User: A methionine on a helix of this Aneurinibacillus flagellar protein sits amid several side chains of an 86-residue minibinder. What surrounds it?

Target: MSFDVSNCPRCGRLFRKVRQNVCPSCVKEIDQEYEKVYKFMRKKENRSCNVHDLSEATGVSINQITMFILEGRLSIENNPNMSYPCRSCGGPIRSGSICEKCAGNLKKIASYMKEDEQKRQEEAERRKREQSALYRSGHNE

Starting binder: NSYPSKAEKQLIKFIEGHLKNKMYKLLGIMIKENISEKQVERLTRILEKSPSKKYQKIAQFLKQVLIFFKTGDIELFEKEMLKIFN

Structure prediction before any mutation:
Amino acid sequence: MSFDVSNCPRCGRLFRKVRQNVCPSCVKEIDQEYEKVYKFMRKKENRSCNVHDLSEATGVSINQITMFILEGRLSIENNPNMSYPCRSCGGPIRSGSICEKCAGNLKKIASYMKEDEQKRQEEAERRKREQSALYRSGHNE
Amino acid sequence: NSYPSKAEKQLIKFIEGHLKNKMYKLLGIMIKENISEKQVERLTRILEKSPSKKYQKIAQFLKQVLIFFKTGDIELFEKEMLKIFN
Repeated sequence: MSFDVSNCPRCGRLFRKVRQNVCPSCVKEIDQEYEKVYKFMRKKENRSCNVHDLSEATGVSINQITMFILEGRLSIENNPNMSYPCRSCGGPIRSGSICEKCAGNLKKIASYMKEDEQKRQEEAERRKREQSALYRSGHNE
Repeated sequence: NSYPSKAEKQLIKFIEGHLKNKMYKLLGIMIKENISEKQVERLTRILEKSPSKKYQKIAQFLKQVLIFFKTGDIELFEKEMLKIFN
């Protein structure tokens, strides 16, 4: 019977991967970091902190804080100055993984791709009609 | 003869940026919501025939996106992404 053995992406140690993507000691460390962040943010005196203040006070990296938010473990609903980096450009956002500017970029790209597809379809239909017309002309002559 | 359009090259850059950030689930959802299956199929065919290792990698990604279009199974999509890119 073979077991799934992997290197932990966080610490590099070999571990038996069952359900978790990181080793058991890194799971424990991440849970401890979550508790620090959560306890800090619940205090009323800390409601106005930004992500840099939170990171400095808790010793938890901004990347890890961002992951807690994106995974749904950490809510920033009650912390109006809390924002985290857009995964595309690094600009501050309060929801999703990319900012509205970067999301708008994808919509613009999609629009251009739709136009390109329409042009390809129109050209294909034109060629099909021209080929049919040529065939019919050759038969009637 | 198949060559990515200007818009398709911009999509490639967008995909590359998000793959570097390992945001596989979100990238899959964003593509499914904005880019049609037919458009993804076209780009996949172009890229898998390219000699570029970069384009071959993106073709592998797009193949999984096509499976995600058909299954709706975002957890399976992420599982396969982890195999390909980690």

Expert: That is target M113. Its helix runs from nonpolar L106, I109 and A110 to charged D116, E117 and R120, while target loops supply R87, S88 and I98. All structures and changes in binding described here are computed, not measured.

User: Mutations refer to the binder. How does Q10E/M23D/I29E/M30L fare?

Expert: Q10 starts against target I109, M23 against R87 and M30 against I98, while I29 has no lasting contact. The variant is predicted to bind better and becomes the incumbent, the design that further mutations build on. D23 forms a salt bridge with target R87, L30 reaches both I98 and L106, and E10 stays on I109. The charge pair and wider nonpolar contact are plausible causes, though neither is isolated.

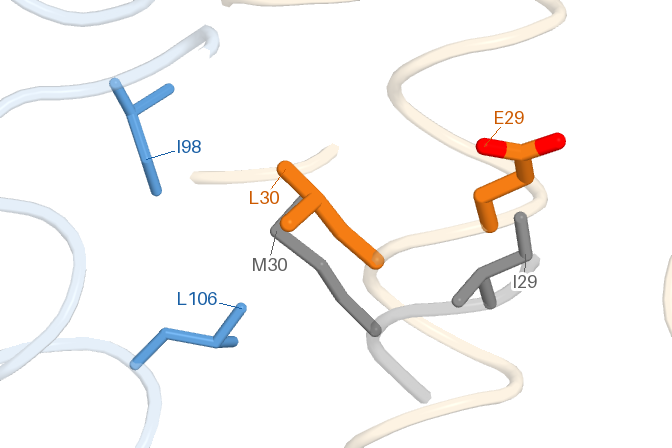
M30L and I29E with target I98 and L106, showing old side chains in gray, new ones in orange and target residues in blue. Dashes in these pictures mark polar contacts in a single prediction; the text goes by what most predictions agree on, which may be fewer bonds.

User: What about E10Q/F14M/I35L/L82V?

Expert: E10 touches target I109, F14 meets L106, I35 covers A110 and M113, and L82 grazes target K17 and N21. Predicted affinity is about the same, so the incumbent stays. V82 loses its faint contacts and the others keep their partners, suggesting that methionine at 14 and leucine at 35 supply enough nonpolar surface.

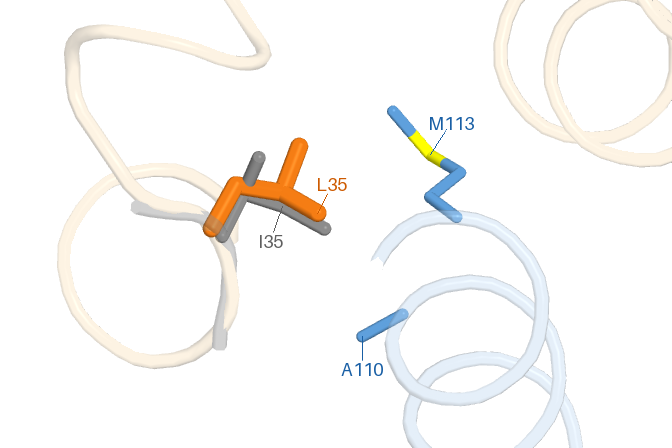
I35L beside target A110 and M113.

User: And L11F/Q39H?

Expert: Both original residues lie against target M113, and Q39 hydrogen-bonds to E117. The variant comes out level in the prediction and is set aside. F11 adds target I109, while H39 keeps the hydrogen bond and adds packing against K114 and E117. Touching more residues need not improve a design.

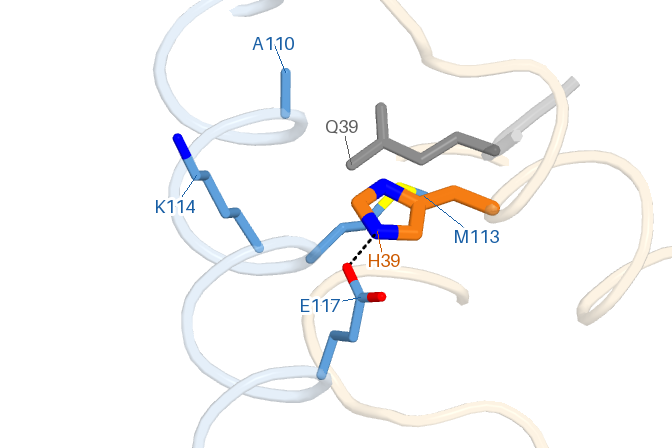
Q39H with target A110, M113, K114 and E117.

User: What does L11E/I35M do?

Expert: L11, in the first helix, shares target M113 with loop residue I35, which also touches A110. Predicted affinity decreases sharply. E11 still meets M113, but M35 loses A110. Burying a carboxylate against methionine probably costs it favorable hydration, although the mutation at 35 may contribute.

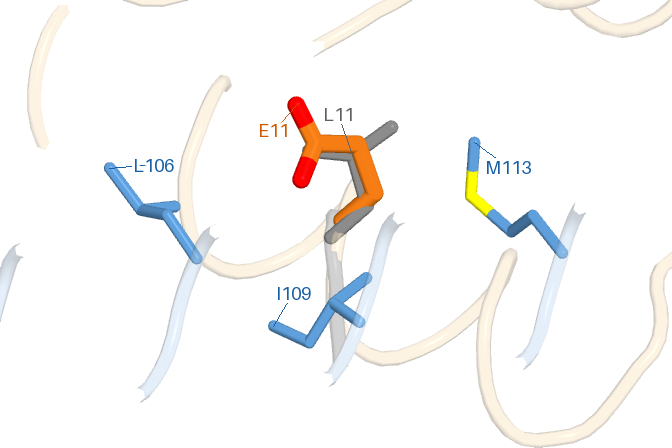
L11E near target L106, I109 and M113.

User: How about L27F/K79T?

Expert: L27 has no stable target partner, and K79, in the fifth helix, only brushes target D4 and K17. Predicted binding is essentially unchanged, and neither mutation is kept. F27 stays off the interface, while T79 rests on target K17 and hydrogen-bonds to target N21, perhaps merely replacing a bond to water.

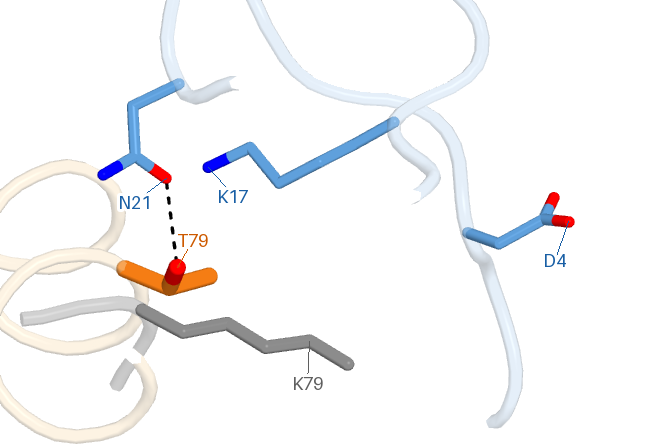
K79T with target D4, K17 and N21.

User: What happens with L11K/F14D/L82K/N86Q?

Expert: L11 and F14 cover target M113 and L106, L82 skims target K17 and N21, and N86 hydrogen-bonds to the backbone of target N7. The variant is far less likely to bind, by the model. It cannot be placed reliably, so its contacts are unknown. Charges at nonpolar positions 11 and 14 are a likely cause.

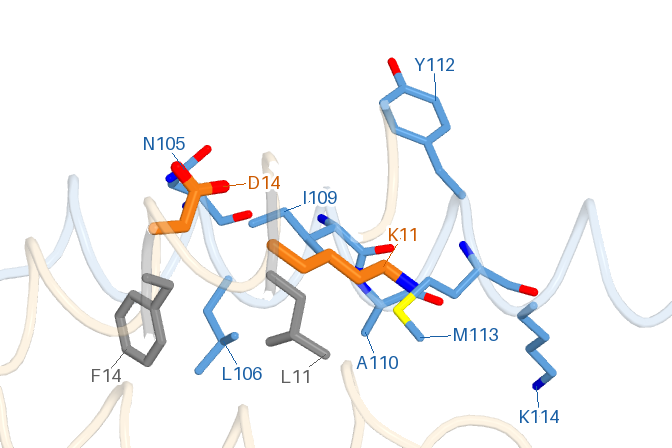
L11K and F14D laid onto the incumbent's pose, with target L106, I109, M113 and their neighbors.

User: And K38M/R42Q, in the third helix?

Expert: K38 makes a salt bridge with target E117, and R42 lies against the similarly charged R120. The prediction is about even, leaving the incumbent in place. M38 leans on E117, Q42 makes only glancing contacts, and binder E8 pairs with target R120. Relieved repulsion and the new salt bridge may offset the lost one.

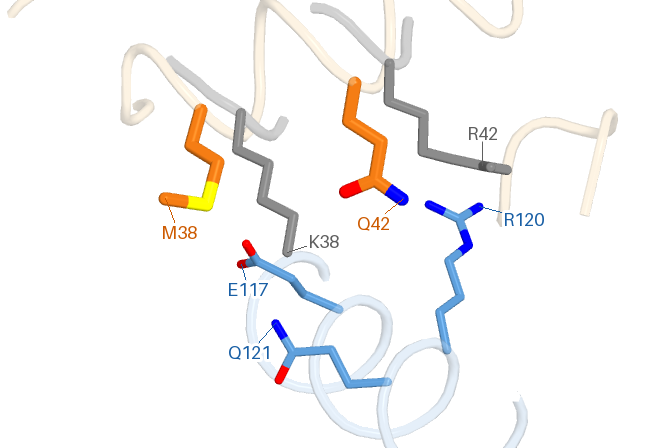
R42Q and K38M with target E117, R120 and Q121.

User: What comes of A7R/L26E?

Expert: A7 touches target Y112 and M113, and L26 touches R87 and S97. Predicted affinity hardly moves, so the incumbent stands. R7 retains only Y112, and E26 only S97. The bonds from binder S5 and K38 disappear, but new packing against target I98, R87 and P9 may compensate.

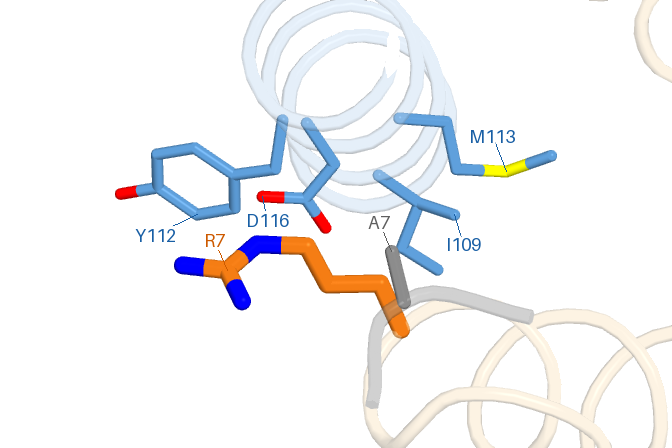
A7R with target I109, Y112, M113 and D116.

User: How does S5A/K38E/Q39V/E75K compare?

Expert: S5 hydrogen-bonds to target D116, K38 and Q39 both bond to E117, Q39 also touches M113, and E75 grazes target N21. The variant comes out far behind in the prediction, with no trustworthy bound arrangement. Removing polar partners of the target's acidic patch while pointing a glutamate at it could explain this.

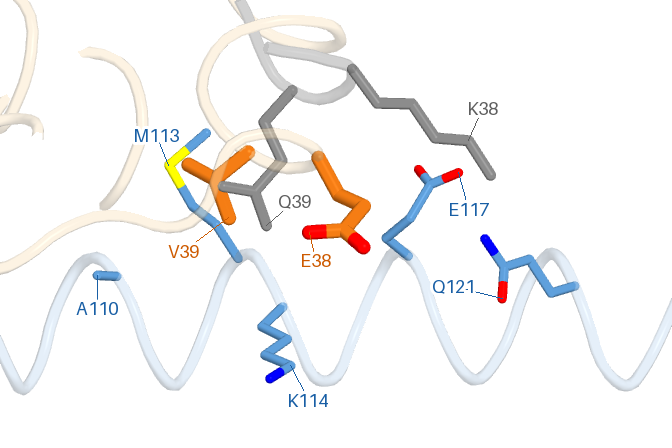
Q39V and K38E with target A110, M113, K114, E117 and Q121.

User: What about G28A/Q39H?

Expert: G28, in the second helix, has no persistent target contact, while Q39 meets target M113 and bonds to E117. Predicted affinity increases, making this the incumbent. H39 keeps both partners and adds K114; binder H18 gains target R87, and L30 loses L106. A28 remains off the interface but may steady its helix, as alanine favors helices more than glycine does. Q39H gives no gain alongside L11F, so histidine cannot simply take the credit.

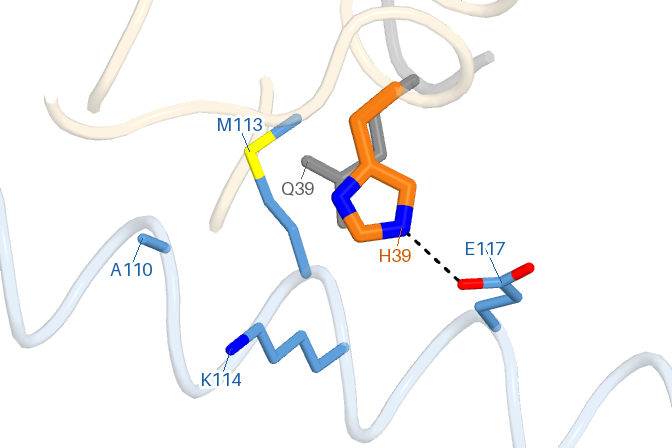
Q39H beside target A110, M113, K114 and E117.

User: And N34V/K79T?

Expert: N34 sits against target L106, and K79 now forms a salt bridge with target D4. The variant is predicted to bind about as well and is not adopted. V34 adds target K107, while T79 touches and hydrogen-bonds to target K17. These gains may just balance the lost charge pair.

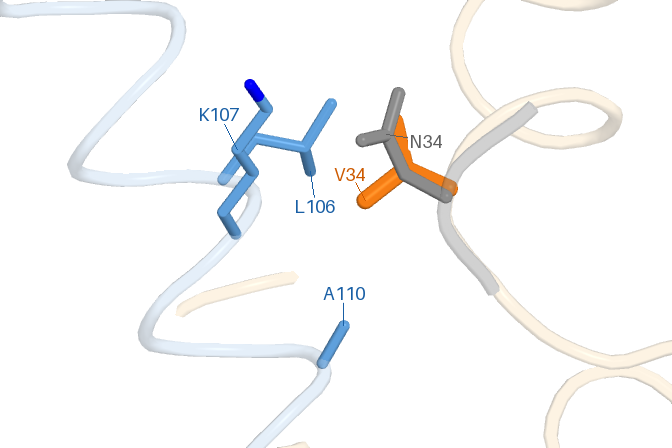
N34V with target L106, K107 and A110.

User: What does H18M/K25S/N34V/K79T give?

Expert: H18 lies on target R87 and S88, K25 has no regular partner, and N34 and K79 meet target L106 and D4 as before. This variant comes out ahead in the prediction, and all four mutations enter the incumbent. M18 keeps the same partners, S25 stays clear, and V34 and T79 repeat their previous contacts. Since that pair alone is neutral, the gain seems to need H18M, K25S or both. Flexible methionine may fit the target loop better, but the contacts do not settle it.

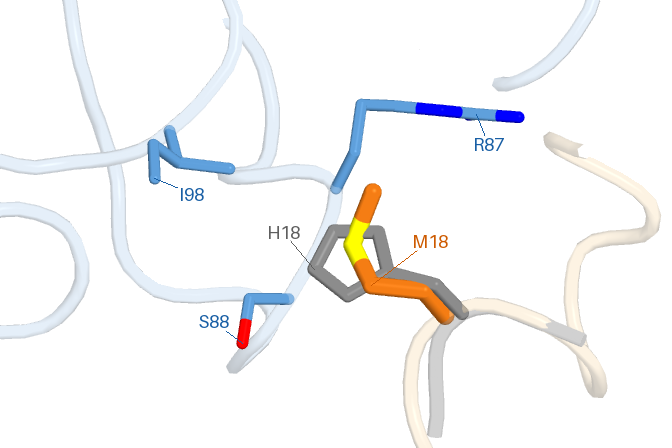
H18M with target R87, S88 and I98.

User: How about D23Q/A28G/H39Q/T79K?

Expert: D23 pairs with target R87, A28 has no steady partner, H39 engages M113, K114 and E117, and T79 bonds to target K17. The variant is predicted to bind worse. Q23 holds R87 by a hydrogen bond instead of a salt bridge, Q39 keeps only M113, K79 scarcely reaches the target, and binder K38 loses its bridge to E117. Weaker polar pairing may be responsible, along with a more flexible second helix.

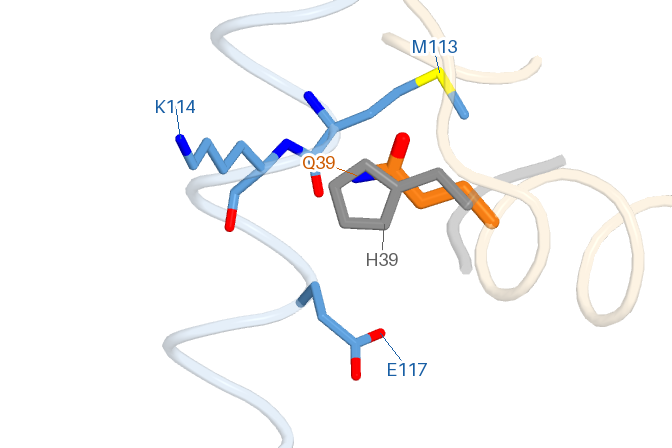
H39Q with target M113, K114 and E117.

User: What happens with I35A/K38Y/H39Y/E78Q?

Expert: I35 spans target L106, A110 and M113, K38 and H39 bond to E117, and E78 bonds to target N21. Predicted affinity decreases greatly. A35 only grazes M113 and Y38 shifts to R120, although Y39 bonds to the target backbone and Q78 keeps its partner. Lost nonpolar bulk at 35 is a likely cause, since losing the K38 salt bridge is tolerated in other variants, but the large tyrosines may also matter.

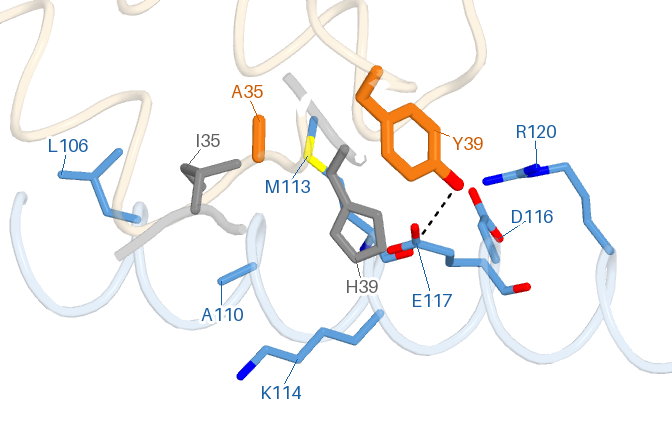
H39Y and I35A with target L106, A110, M113, E117 and nearby residues.

User: And F14L/N86Q?

Expert: F14 rests on target L106, and N86 bonds to the backbone of target N7. By the model, this variant is much less likely to bind. L14 meets I109 instead of L106, Q86 loses the backbone bond, and binder H39 loses target K114 and its bond to E117. Leucine may lack the reach of phenylalanine or methionine, though N86Q cannot be excluded as the cause.

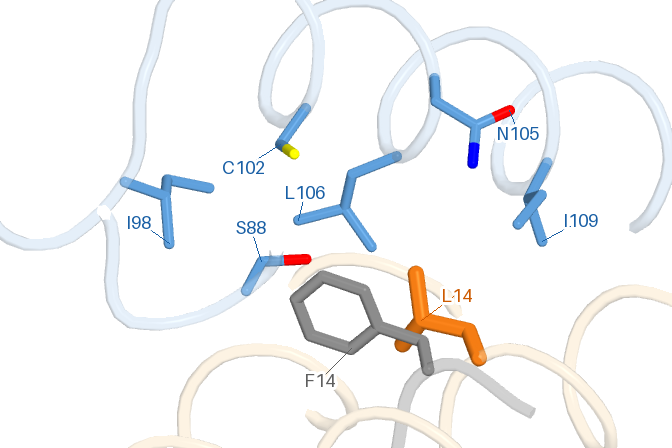
F14L with target S88, I98, C102, N105, L106 and I109.

User: How does N21D/V34A/K38M/R42W fare?

Expert: Binder N21 hydrogen-bonds to the backbone of target R87, V34 touches L106 and K107, K38 pairs with E117, and R42 adjoins R120. The variant comes out behind in the prediction. D21 loses the backbone bond, A34 loses K107, and M38 leaves the interface, while W42 stays on R120. Aspartate cannot donate a hydrogen bond as asparagine's side chain does, which may contribute, and new salt bridges from binder E8 and K83 apparently do not cover the losses.

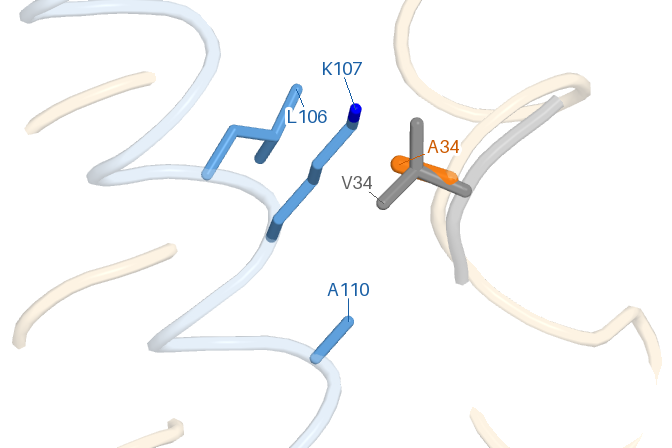
V34A with target L106, K107 and A110.

User: Which design is best overall?

Expert: The incumbent carrying Q10E/H18M/M23D/K25S/G28A/I29E/M30L/N34V/Q39H/K79T is predicted to bind far better than the start, with a confidently modelled interface.

Final binder: NSYPSKAEKELIKFIEGMLKNKDYSLLAELIKEVISEKHVERLTRILEKSPSKKYQKIAQFLKQVLIFFKTGDIELFETEMLKIFN

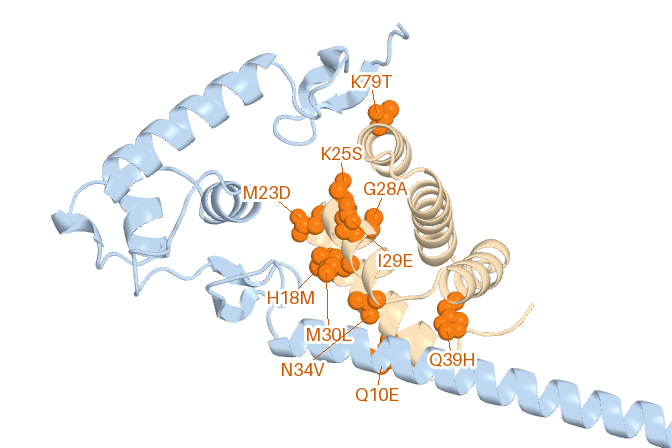
The final complex, with the target pale blue, the binder pale orange and side chains that differ from the start as orange spheres.

User: What does this target want from a binder?

Expert: The predictions favor substantial nonpolar side chains against target L106, A110 and M113: leucine or phenylalanine at binder position 11, phenylalanine or methionine at 14, and isoleucine or leucine at 35. Binder M18, L30 and V34 extend this surface to target R87, I98 and K107.

Around it, they favor matched polar partners: binder D23 and N21 for target R87, S5 for target D116, H39 and K38 for target E117, and N86 for the backbone of target N7. Alanine at 28 may support the binder's fold.

Because the mutations come in groups, these individual roles remain inferences. The predictions argue against charges at 11 or 14, leucine at 14, shrinking 35 to alanine, and an acid at 38 facing target E117.